Improving a nanobody against an SRPBCC family protein

The target is an SRPBCC family protein from Gammaproteobacteria, or possibly one domain of it.

Target sequence: MPKQRIAITQDFPASRDAVFAHLTDHNKVGPILGAKMERIKDGDDAPNGVHSVRKVSIGPLSFEETVVRHEPPARMEYTVTSKAPIKNHRGIMLFEDTSDGCRLHYEILFDGRLPFTGGLIRKQLEAAIRKGLSRYARSLA

Starting nanobody, with each chain numbered sequentially: QVQLQESGGGLVQAGGSLRLSCAASGNDFSPFPVGWYRQAPGKEREFVAAITGDGSTNYADSVKGRFTISRDNAKNTVYLQMNSLKPEDTAVYYCASGIDGYWGQGTQVTVSS

Here is the predicted structure of the unmutated complex.
């Protein structure tokens, strides 16, 4: 089991379909998650579906993530599939309806490639994602 | 593909200071975490300090307040400023890059009482 875990719950005042579509669009989600992102390979049955690949860029750092599960509007999972400062990575987005919109449960598991760097990466990544998701939720209100 | 070279080690009296450098050639490692680790004779390698590409840092409890890690991305170099040195800090100090896990050759720090 990877040693680092991020777990975020975020409510949105918008439909689950709309939020799912936005947060799983590789060409739109980057600013929300604190990175530049671009779809570089379409998925098997849909552009952002299973086996689609996105290039993630944070300054001069770049790496690739591949979607491994895509069940709109409820679930998307992805993993890092290129050289990166993290390993054993899985991202999991689960969406459910609420009375006022929808709720995201977002889990990210990984290890740092260097010893004792995983916790530092986790803190920075979690802070950026929480801030971006909160800002996105406010933009929908 | 990243080649790392530590420098700045030496012999110093207790209470003294040294500044270690970790210079990279080949690839730019500025976006990746860099860590300093040390190994004293007969002991296991231990963590000293790490810095991310955006400048966030982490320190072992034994060095907090005495050591400062920093980076100069224009020079592709990471530094470890070591103040208030103690004999217990005597070790070979290694740097490593988070892009590929390469380690430097190490630089010896010896703190005399």
């Amino acid at each position: 089991m990877p040693k680092q875990r991020i777990a975020i719950t975020q409510d949105f005042p918008a439909s689950r379909d709309a939020v799912f579509a936005h947060l799983t669009d590789h060409n739109k989600v980057g600013p929300i998650l604190g990175a530049k992102m671009e779809r570089i390979k379409d998925g098997d049955d849909a552009p952002n579906g299973v086996h689609s690949v996105r290039k993630v860029s944070i300054g001069p750092l770049s790496f690739e993530e591949t979607v491994v599960r895509h069940e709109p509007p409820a679930r998307m999972e992805y993993t890092v599939t290129s050289k990166a400062p993290i390993k054993n990575h899985r991202g999991i987005m689960l969406f459910e309806d609420t009375s006022d919109g929808c709720r995201l449960h977002y889990e990210i598991l990984f290890d740092g490639r260097l010893p004792f760097t995983g916790g530092l990466i986790r803190k920075q990544l979690e802070a950026a994602i929480r801030k971006g998701l909160s800002r996105y939720a406010r933009s929908l209100a | 593909q990243v080649q790392l070279q530590e420098s700045g080690g030496g012999l110093v009296q207790a209470g003294g200071s040294l500044r270690l450098s970790c210079a990279a050639s080949g690839n730019d490692f500025s976006p990746f975490p860099v860590g300093w680790y040390r190994q004293a004779p007969g002991k296991e390698r231990e963590f000293v300090a790490a810095i991310t590409g955006d400048g966030s840092t982490n320190y072992a409890d034994s060095v907090k307040g005495r050591f400062t890690i920093s980076r100069d991305n224009a020079k592709n170099t990471v530094y470890l400023q070591m103040n208030s040195l103690k004999p217990e800090d005597t070790a070979v100090y290694y740097c490593a890059s988070g892009i590929d896990g390469y380690w430097g050759q190490g630089t010896q720090v010896t703190v005399s009482s």

Nothing here is measured in an experiment: the structures and the effects on binding are all computational predictions.

Problem: What happens when the nanobody's CDR3 takes the substitution Ser97 to Gly?

Solution: The predicted effect is neutral, and the starting design remains the current lead. Ser97 only grazes target Leu114, so removing its side chain probably gives up little. The variant cannot be placed reliably on the target, which leaves its contacts unknown.

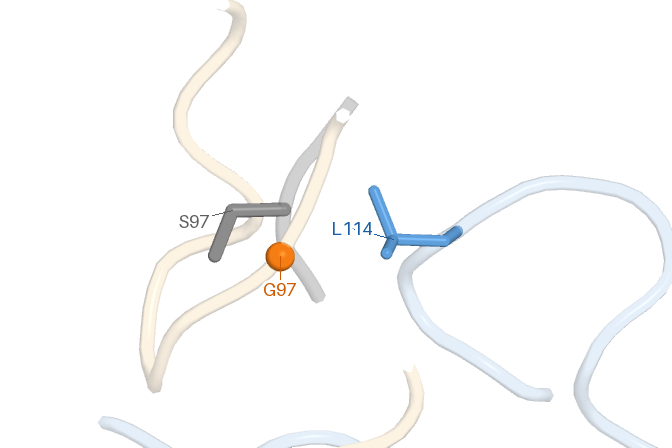
Ser97 to Gly near target Leu114, with the old side chain in gray, the new one in orange and target residues in blue. These views use one predicted model apiece and draw its polar contacts as dashes; the discussion ignores those that don't recur across predictions.

Problem: How does the design respond to Gly98 to Leu, also in CDR3?

Solution: The predicted effect is negative, so Gly98 stays. It lightly touches target Ala84, Pro85, Arg113 and Leu114, whereas the leucine variant has no dependable binding geometry. A branched side chain may crowd this spot, or the loop may need glycine's flexibility.

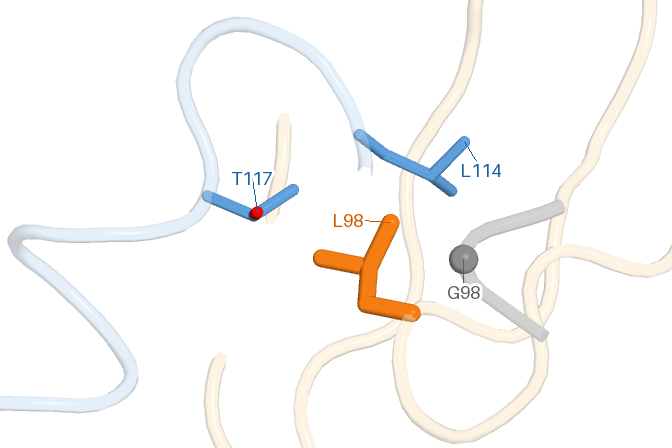
Gly98 to Leu, with target Leu114 and Thr117.

Problem: What comes of combining Ala50 to Trp, Thr52 to Tyr and Ser56 to Thr in CDR2?

Solution: Together they have a negative predicted effect, and none is kept. Thr52 rests against target Leu120, Ser56 skims it, and Ala50 lightly meets both it and target Thr117. The new contacts are uncertain. Two aromatic rings may be too bulky here, but this step cannot single out a substitution.

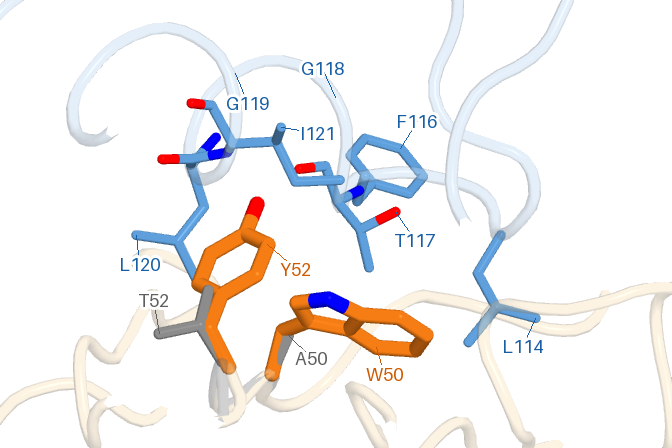
Thr52 to Tyr and Ala50 to Trp overlaid on the earlier pose, near target Phe116, Thr117, Leu120 and Ile121.

Problem: How do Gly35 to Leu in CDR1, with Ala50 to Asp and Asn58 to Ile in CDR2, fare?

Solution: The prediction is negative, and the current lead stands. Originally, Gly35 grazes target Leu114, Ala50 skims target Thr117 and Leu120, and Asn58 lies against that same Leu120. No trustworthy pose emerges afterward. Extra bulk or a charge beside a greasy surface could each be responsible.

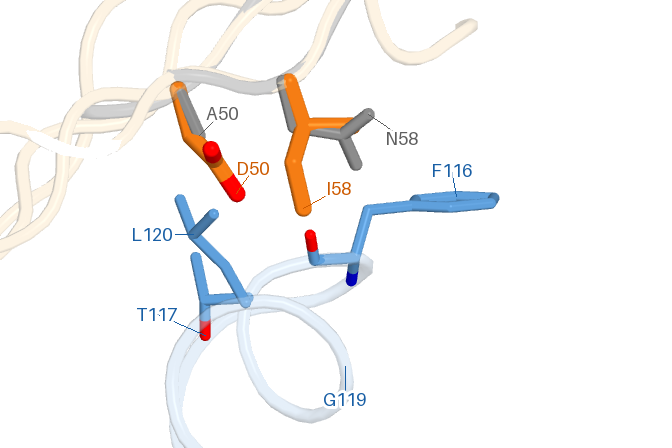
Asn58 to Ile and Ala50 to Asp overlaid on the earlier pose, with target Phe116, Thr117, Gly119 and Leu120.

Problem: What about Asn58 to Tyr in CDR2, plus Ser97 to Ile and Gly101 to Ser in CDR3?

Solution: This set is dropped, as its predicted effect is negative. It alters Asn58, which leans on target Leu120, and two marginal contacts: Ser97 with target Leu114, and Gly101 with target Arg113 and Leu114. All three residues grow, but without a reliable pose the cause stays unresolved.

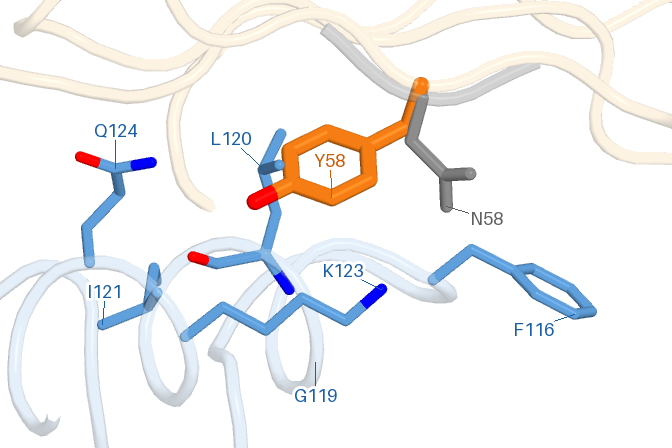
Asn58 to Tyr overlaid on the earlier pose, near target Phe116, Leu120, Lys123 and Gln124.

Problem: What follows from Phe29 to Ser in CDR1, Ser56 to Thr in CDR2 and Gly98 to Leu in CDR3?

Solution: The predicted effect is negative, and nothing carries forward. Phe29 has no consistent target contact, Ser56 and Gly98 make only light ones, and the variant's placement is uncertain. Gly98 to Leu is unfavorable alone and may account for the result, though the others could contribute.

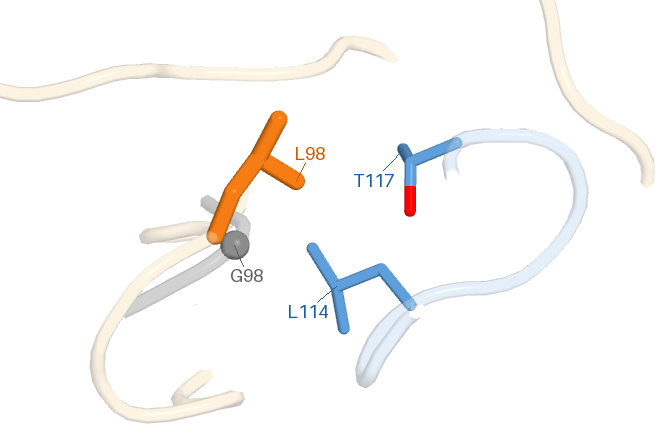
Gly98 to Leu beside target Leu114 and Thr117.

Problem: What does Ser56 to Asn do by itself in CDR2?

Solution: The prediction is essentially unchanged, so Ser56 remains. Both small polar side chains just brush target Leu120, and neither offers much nonpolar surface to a leucine.

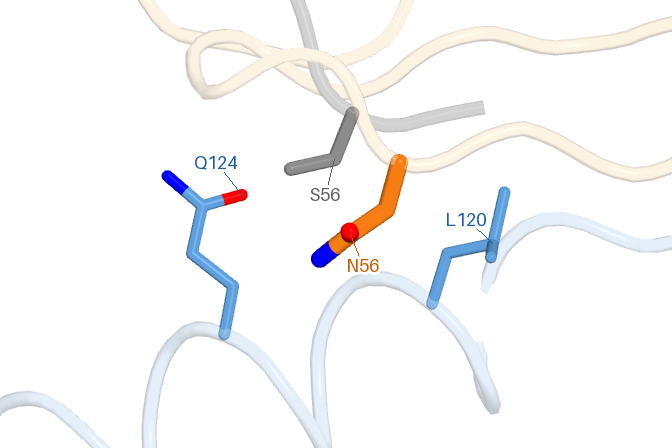
Ser56 to Asn, with target Leu120 and Gln124.

Problem: How does Gly35 to Met in CDR1 affect the design?

Solution: Its predicted effect is negative, and glycine is retained. Gly35 sits at the edge of contact with target Leu114. Flexible, nonpolar methionine often suits a leucine neighbor, yet this variant has no well-defined pose, suggesting a lack of room.

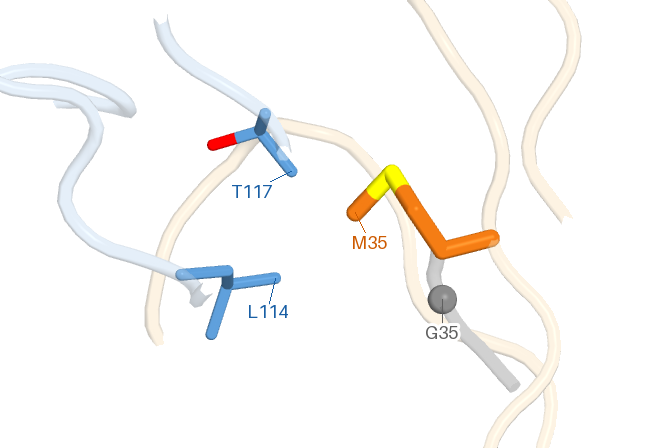
Gly35 to Met, with target Leu114 and Thr117.

Problem: What is the result of Gly35 to Trp?

Solution: Here too the predicted effect is negative, leaving the current lead in place. The faint contact with target Leu114 gives way to an uncertain arrangement. If space is limited, a rigid double ring would also be hard to fit.

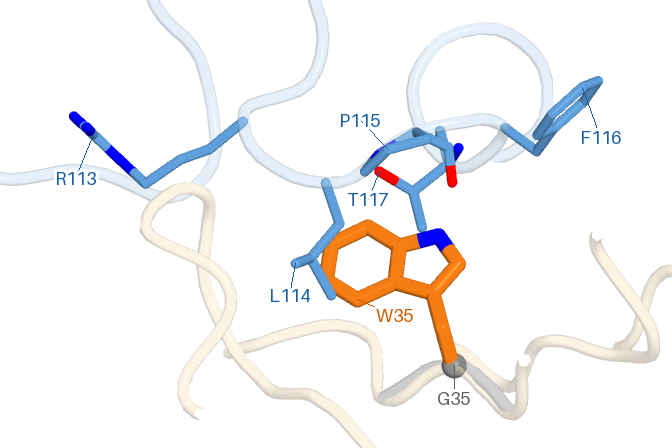
Gly35 to Trp overlaid on the earlier pose, with target Arg113 through Thr117.

Problem: What is the result of Gly53 to Trp, in CDR2?

Solution: The predicted effect is strongly positive, and this variant becomes the current lead. Gly53 makes no steady contact, but Trp53 nestles against target Ile58, Leu61, Pro85 and Ile121. These residues from strand, loop and helix form a nonpolar patch, and covering it with a broad indole ring probably drives the gain.

Elsewhere, nanobody Asp54 gains a hydrogen bond to target Gln124, and nanobody Asp100 gains a salt bridge with target Lys83. The tryptophan may therefore help seat the surrounding loops as well.

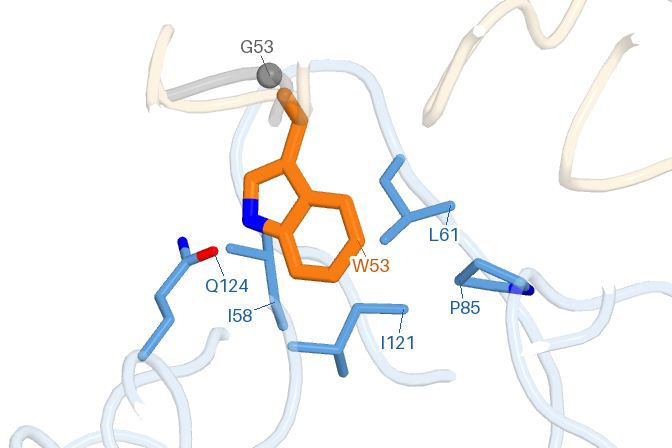
Gly53 to Trp, with target Ile58, Leu61, Pro85, Ile121 and Gln124.

Problem: How does this lead respond to Phe32 to His in CDR1, Thr57 to Pro in CDR2 and Asp100 to Glu in CDR3?

Solution: The combination has a negative predicted effect and is set aside. His32 loses phenylalanine's light contacts with target Leu61 and Pro85, while Pro57 skims target Leu120 as threonine does. Glu100 keeps the salt bridge to target Lys83 and adds packing against it, and nanobody Pro31 meets target Leu61. The more polar ring at 32 or proline's backbone constraint might outweigh these additions, but the contacts do not settle it.

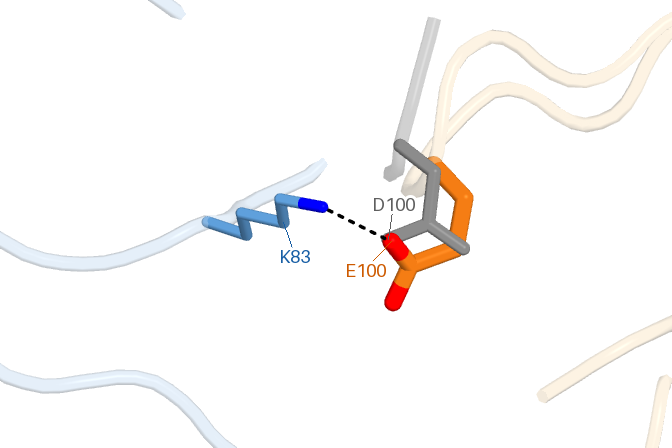
Asp100 to Glu, with target Lys83.

Problem: What happens with Ala50 to Gln in CDR2?

Solution: The predicted effect is strongly negative, so Ala50 stays. Its methyl group lies just within reach of target Thr117 and Leu120, while the glutamine variant cannot be confidently positioned. A need for a small residue would fit both this result and the earlier combinations containing tryptophan or aspartate here.

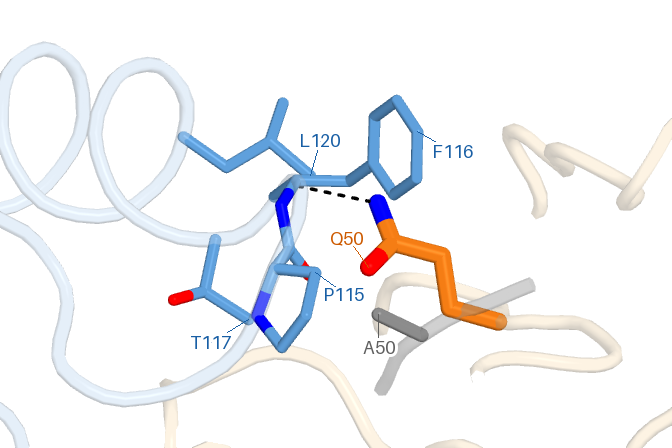
Ala50 to Gln, with target Pro115, Phe116, Thr117 and Leu120.

Problem: How does Thr52 to Leu in CDR2 fare?

Solution: With a positive predicted effect, it joins Trp53 in the current lead. Threonine lies against target Leu120, and leucine reaches both Leu120 and Ile121 on the target helix. A longer, wholly nonpolar side chain plausibly matches this surface better, even though nanobody Pro33 loses its packing against target Thr117.

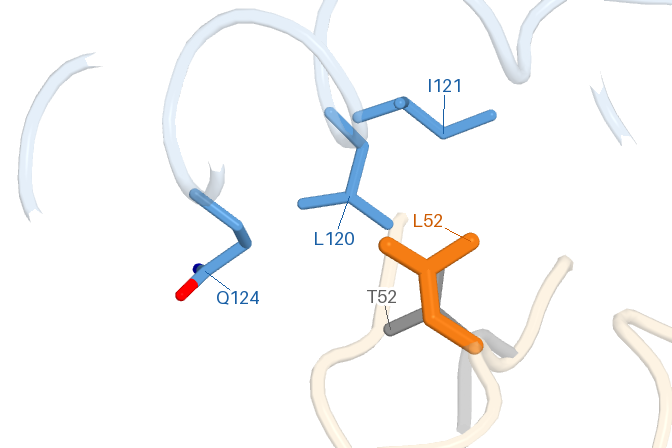
Thr52 to Leu, with target Leu120, Ile121 and Gln124.

Problem: What does Ala96 to Tyr do in CDR3?

Solution: The prediction is strongly negative, and alanine is kept. Ala96 sits against target Leu114. Tyr96 retains that contact and adds target Pro115, while nanobody Tyr37 also reaches target Leu114. These gains do not explain the outcome. Strain from fitting the large ring is one possibility, and more contact need not mean a better design.

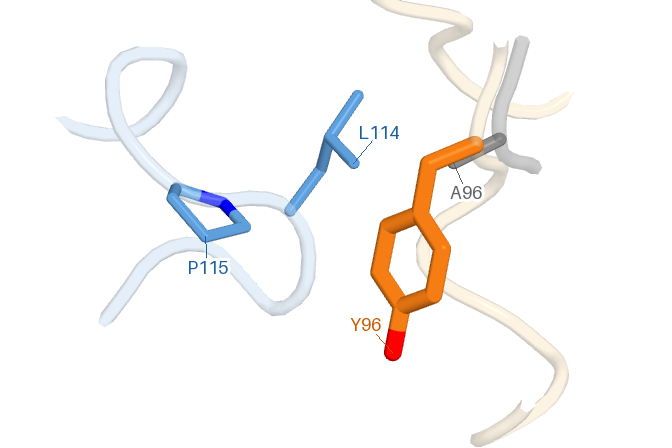
Ala96 to Tyr, with target Leu114 and Pro115.

Problem: What follows from Thr57 to Val in CDR2?

Solution: The predicted effect is neutral, and Thr57 remains. Valine replaces a hydroxyl with a methyl while keeping nearly the same shape. Either residue only grazes target Leu120, probably too lightly for the difference to matter.

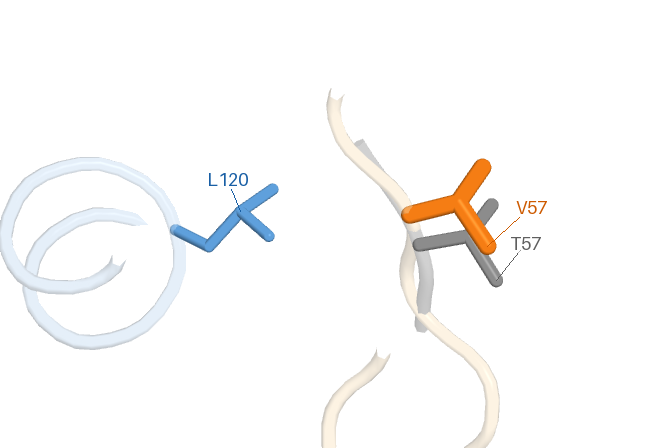
Thr57 to Val, with target Leu120.

Problem: And what of the neighboring substitution, Asn58 to Leu?

Solution: There is little predicted change, so the current lead keeps Asn58. At this stage, asparagine and leucine both make only glancing contact with target Phe116 and Leu120. The variant also loses the salt bridge between nanobody Asp100 and target Lys83, suggesting that this pairing is not decisive or that its loss is offset.

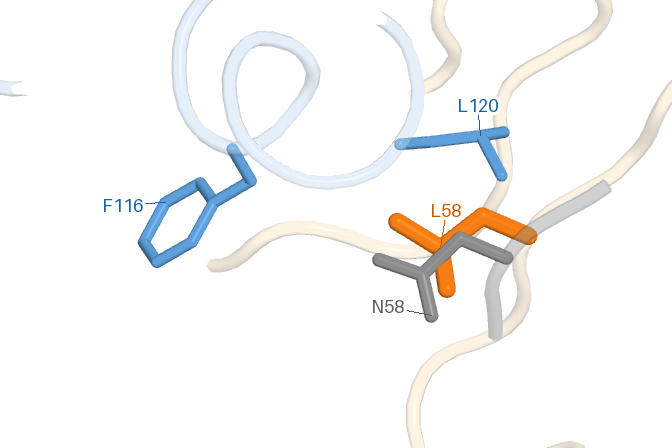
Asn58 to Leu, with target Phe116 and Leu120.

Problem: How does the design take Gly35 to Asn in CDR1?

Solution: The predicted effect is strongly negative, and Gly35 stays. Glycine brushes target Leu114, but with asparagine no reliable complex emerges. Polar, flexible nonpolar and aromatic replacements have now each fared worse, which points to a need for glycine's small size or backbone freedom.

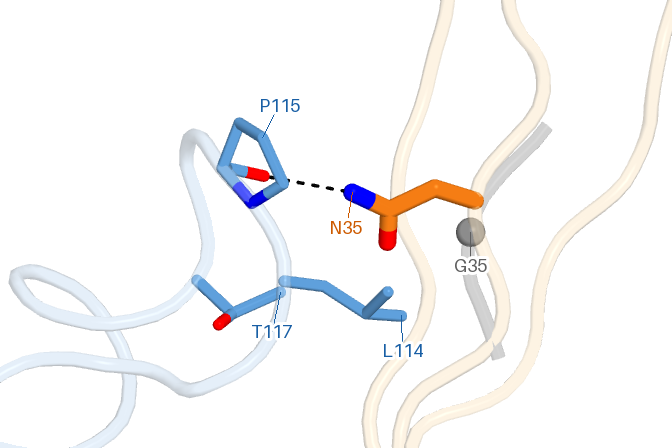
Gly35 to Asn, with target Leu114, Pro115 and Thr117.

Problem: What comes of Pro31 to Tyr in CDR1, Leu52 to Ile in CDR2 and Ser97 to Asp in CDR3?

Solution: Their joint predicted effect is strongly positive, and all three enter the current lead. Tyr31 rests on target Pro60 as proline does, and Asp97, like serine, only skims target Leu114. Ile52 keeps target Leu120 and Ile121 and adds Gln124. Nanobody Trp53 now packs against that glutamine and hydrogen bonds to it, while nanobody Phe32 settles against target Leu61.

Aromatic rings often stack well on proline, and isoleucine's branching may fit the helix more closely. Because the substitutions arrive together, none can be credited alone.

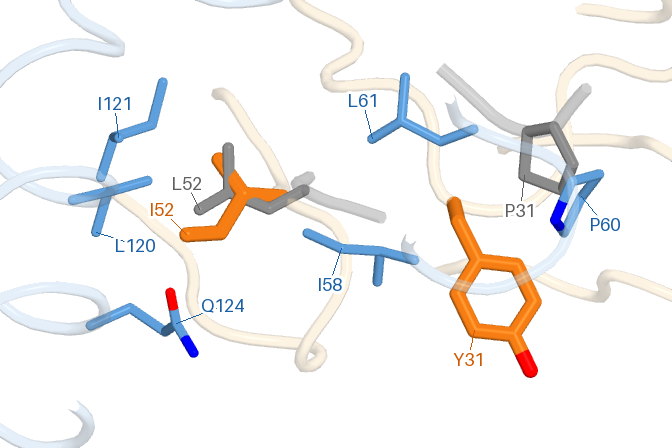
Leu52 to Ile and Pro31 to Tyr, with target Ile58, Pro60, Leu61, Leu120, Ile121 and Gln124.

The best design overall differs from the start by Pro31 to Tyr, Thr52 to Ile, Gly53 to Trp and Ser97 to Asp. It is predicted to be far better than the starting nanobody, and its interface is modelled with confidence.

Final sequence: QVQLQESGGGLVQAGGSLRLSCAASGNDFSYFPVGWYRQAPGKEREFVAAIIWDGSTNYADSVKGRFTISRDNAKNTVYLQMNSLKPEDTAVYYCADGIDGYWGQGTQVTVSS

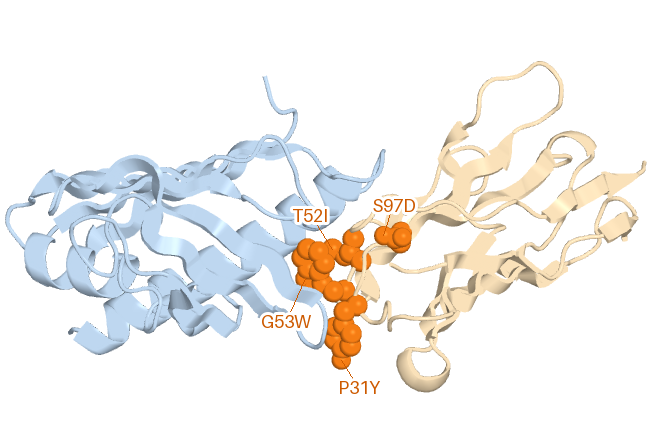
The final complex, with the target in pale blue, the nanobody in pale orange and the side chains that differ from the start as orange spheres.

Against this target, the predictions favor nonpolar coverage centered on CDR2. The clearest preference is tryptophan at nanobody position 53, spanning target Ile58, Leu61, Pro85 and Ile121 and hydrogen bonding to Gln124. Position 52 favors a branched nonpolar residue, leucine or isoleucine, against target Leu120 and Ile121. In CDR1, the rings of Tyr31, Phe32 and Pro33 cover target Pro60, Leu61 and Pro85, respectively.

Retained residues complete the modelled interface. Framework Tyr37 lies against target Pro115 and hydrogen bonds to its backbone, and framework Phe47 meets target Phe116. Nanobody Ile99 contacts target Leu61, Lys83, Ala84 and Pro85, with a backbone hydrogen bond to target Arg113. Among the nanobody's polar residues, Asp54 rests against target Gln124, Asn58 meets target Leu120 and hydrogen bonds to the backbone of target Phe116, and Asp100 pairs with target Lys83.

The predictions also favor keeping nanobody Gly35, Ala50, Ala96 and Gly98 small, and are largely indifferent to the modest single substitutions tried at positions 56 to 58. They favor adding nonpolar bulk at 52 and 53, and avoiding it at the small residues that face the target stretch from Leu114 to Thr117.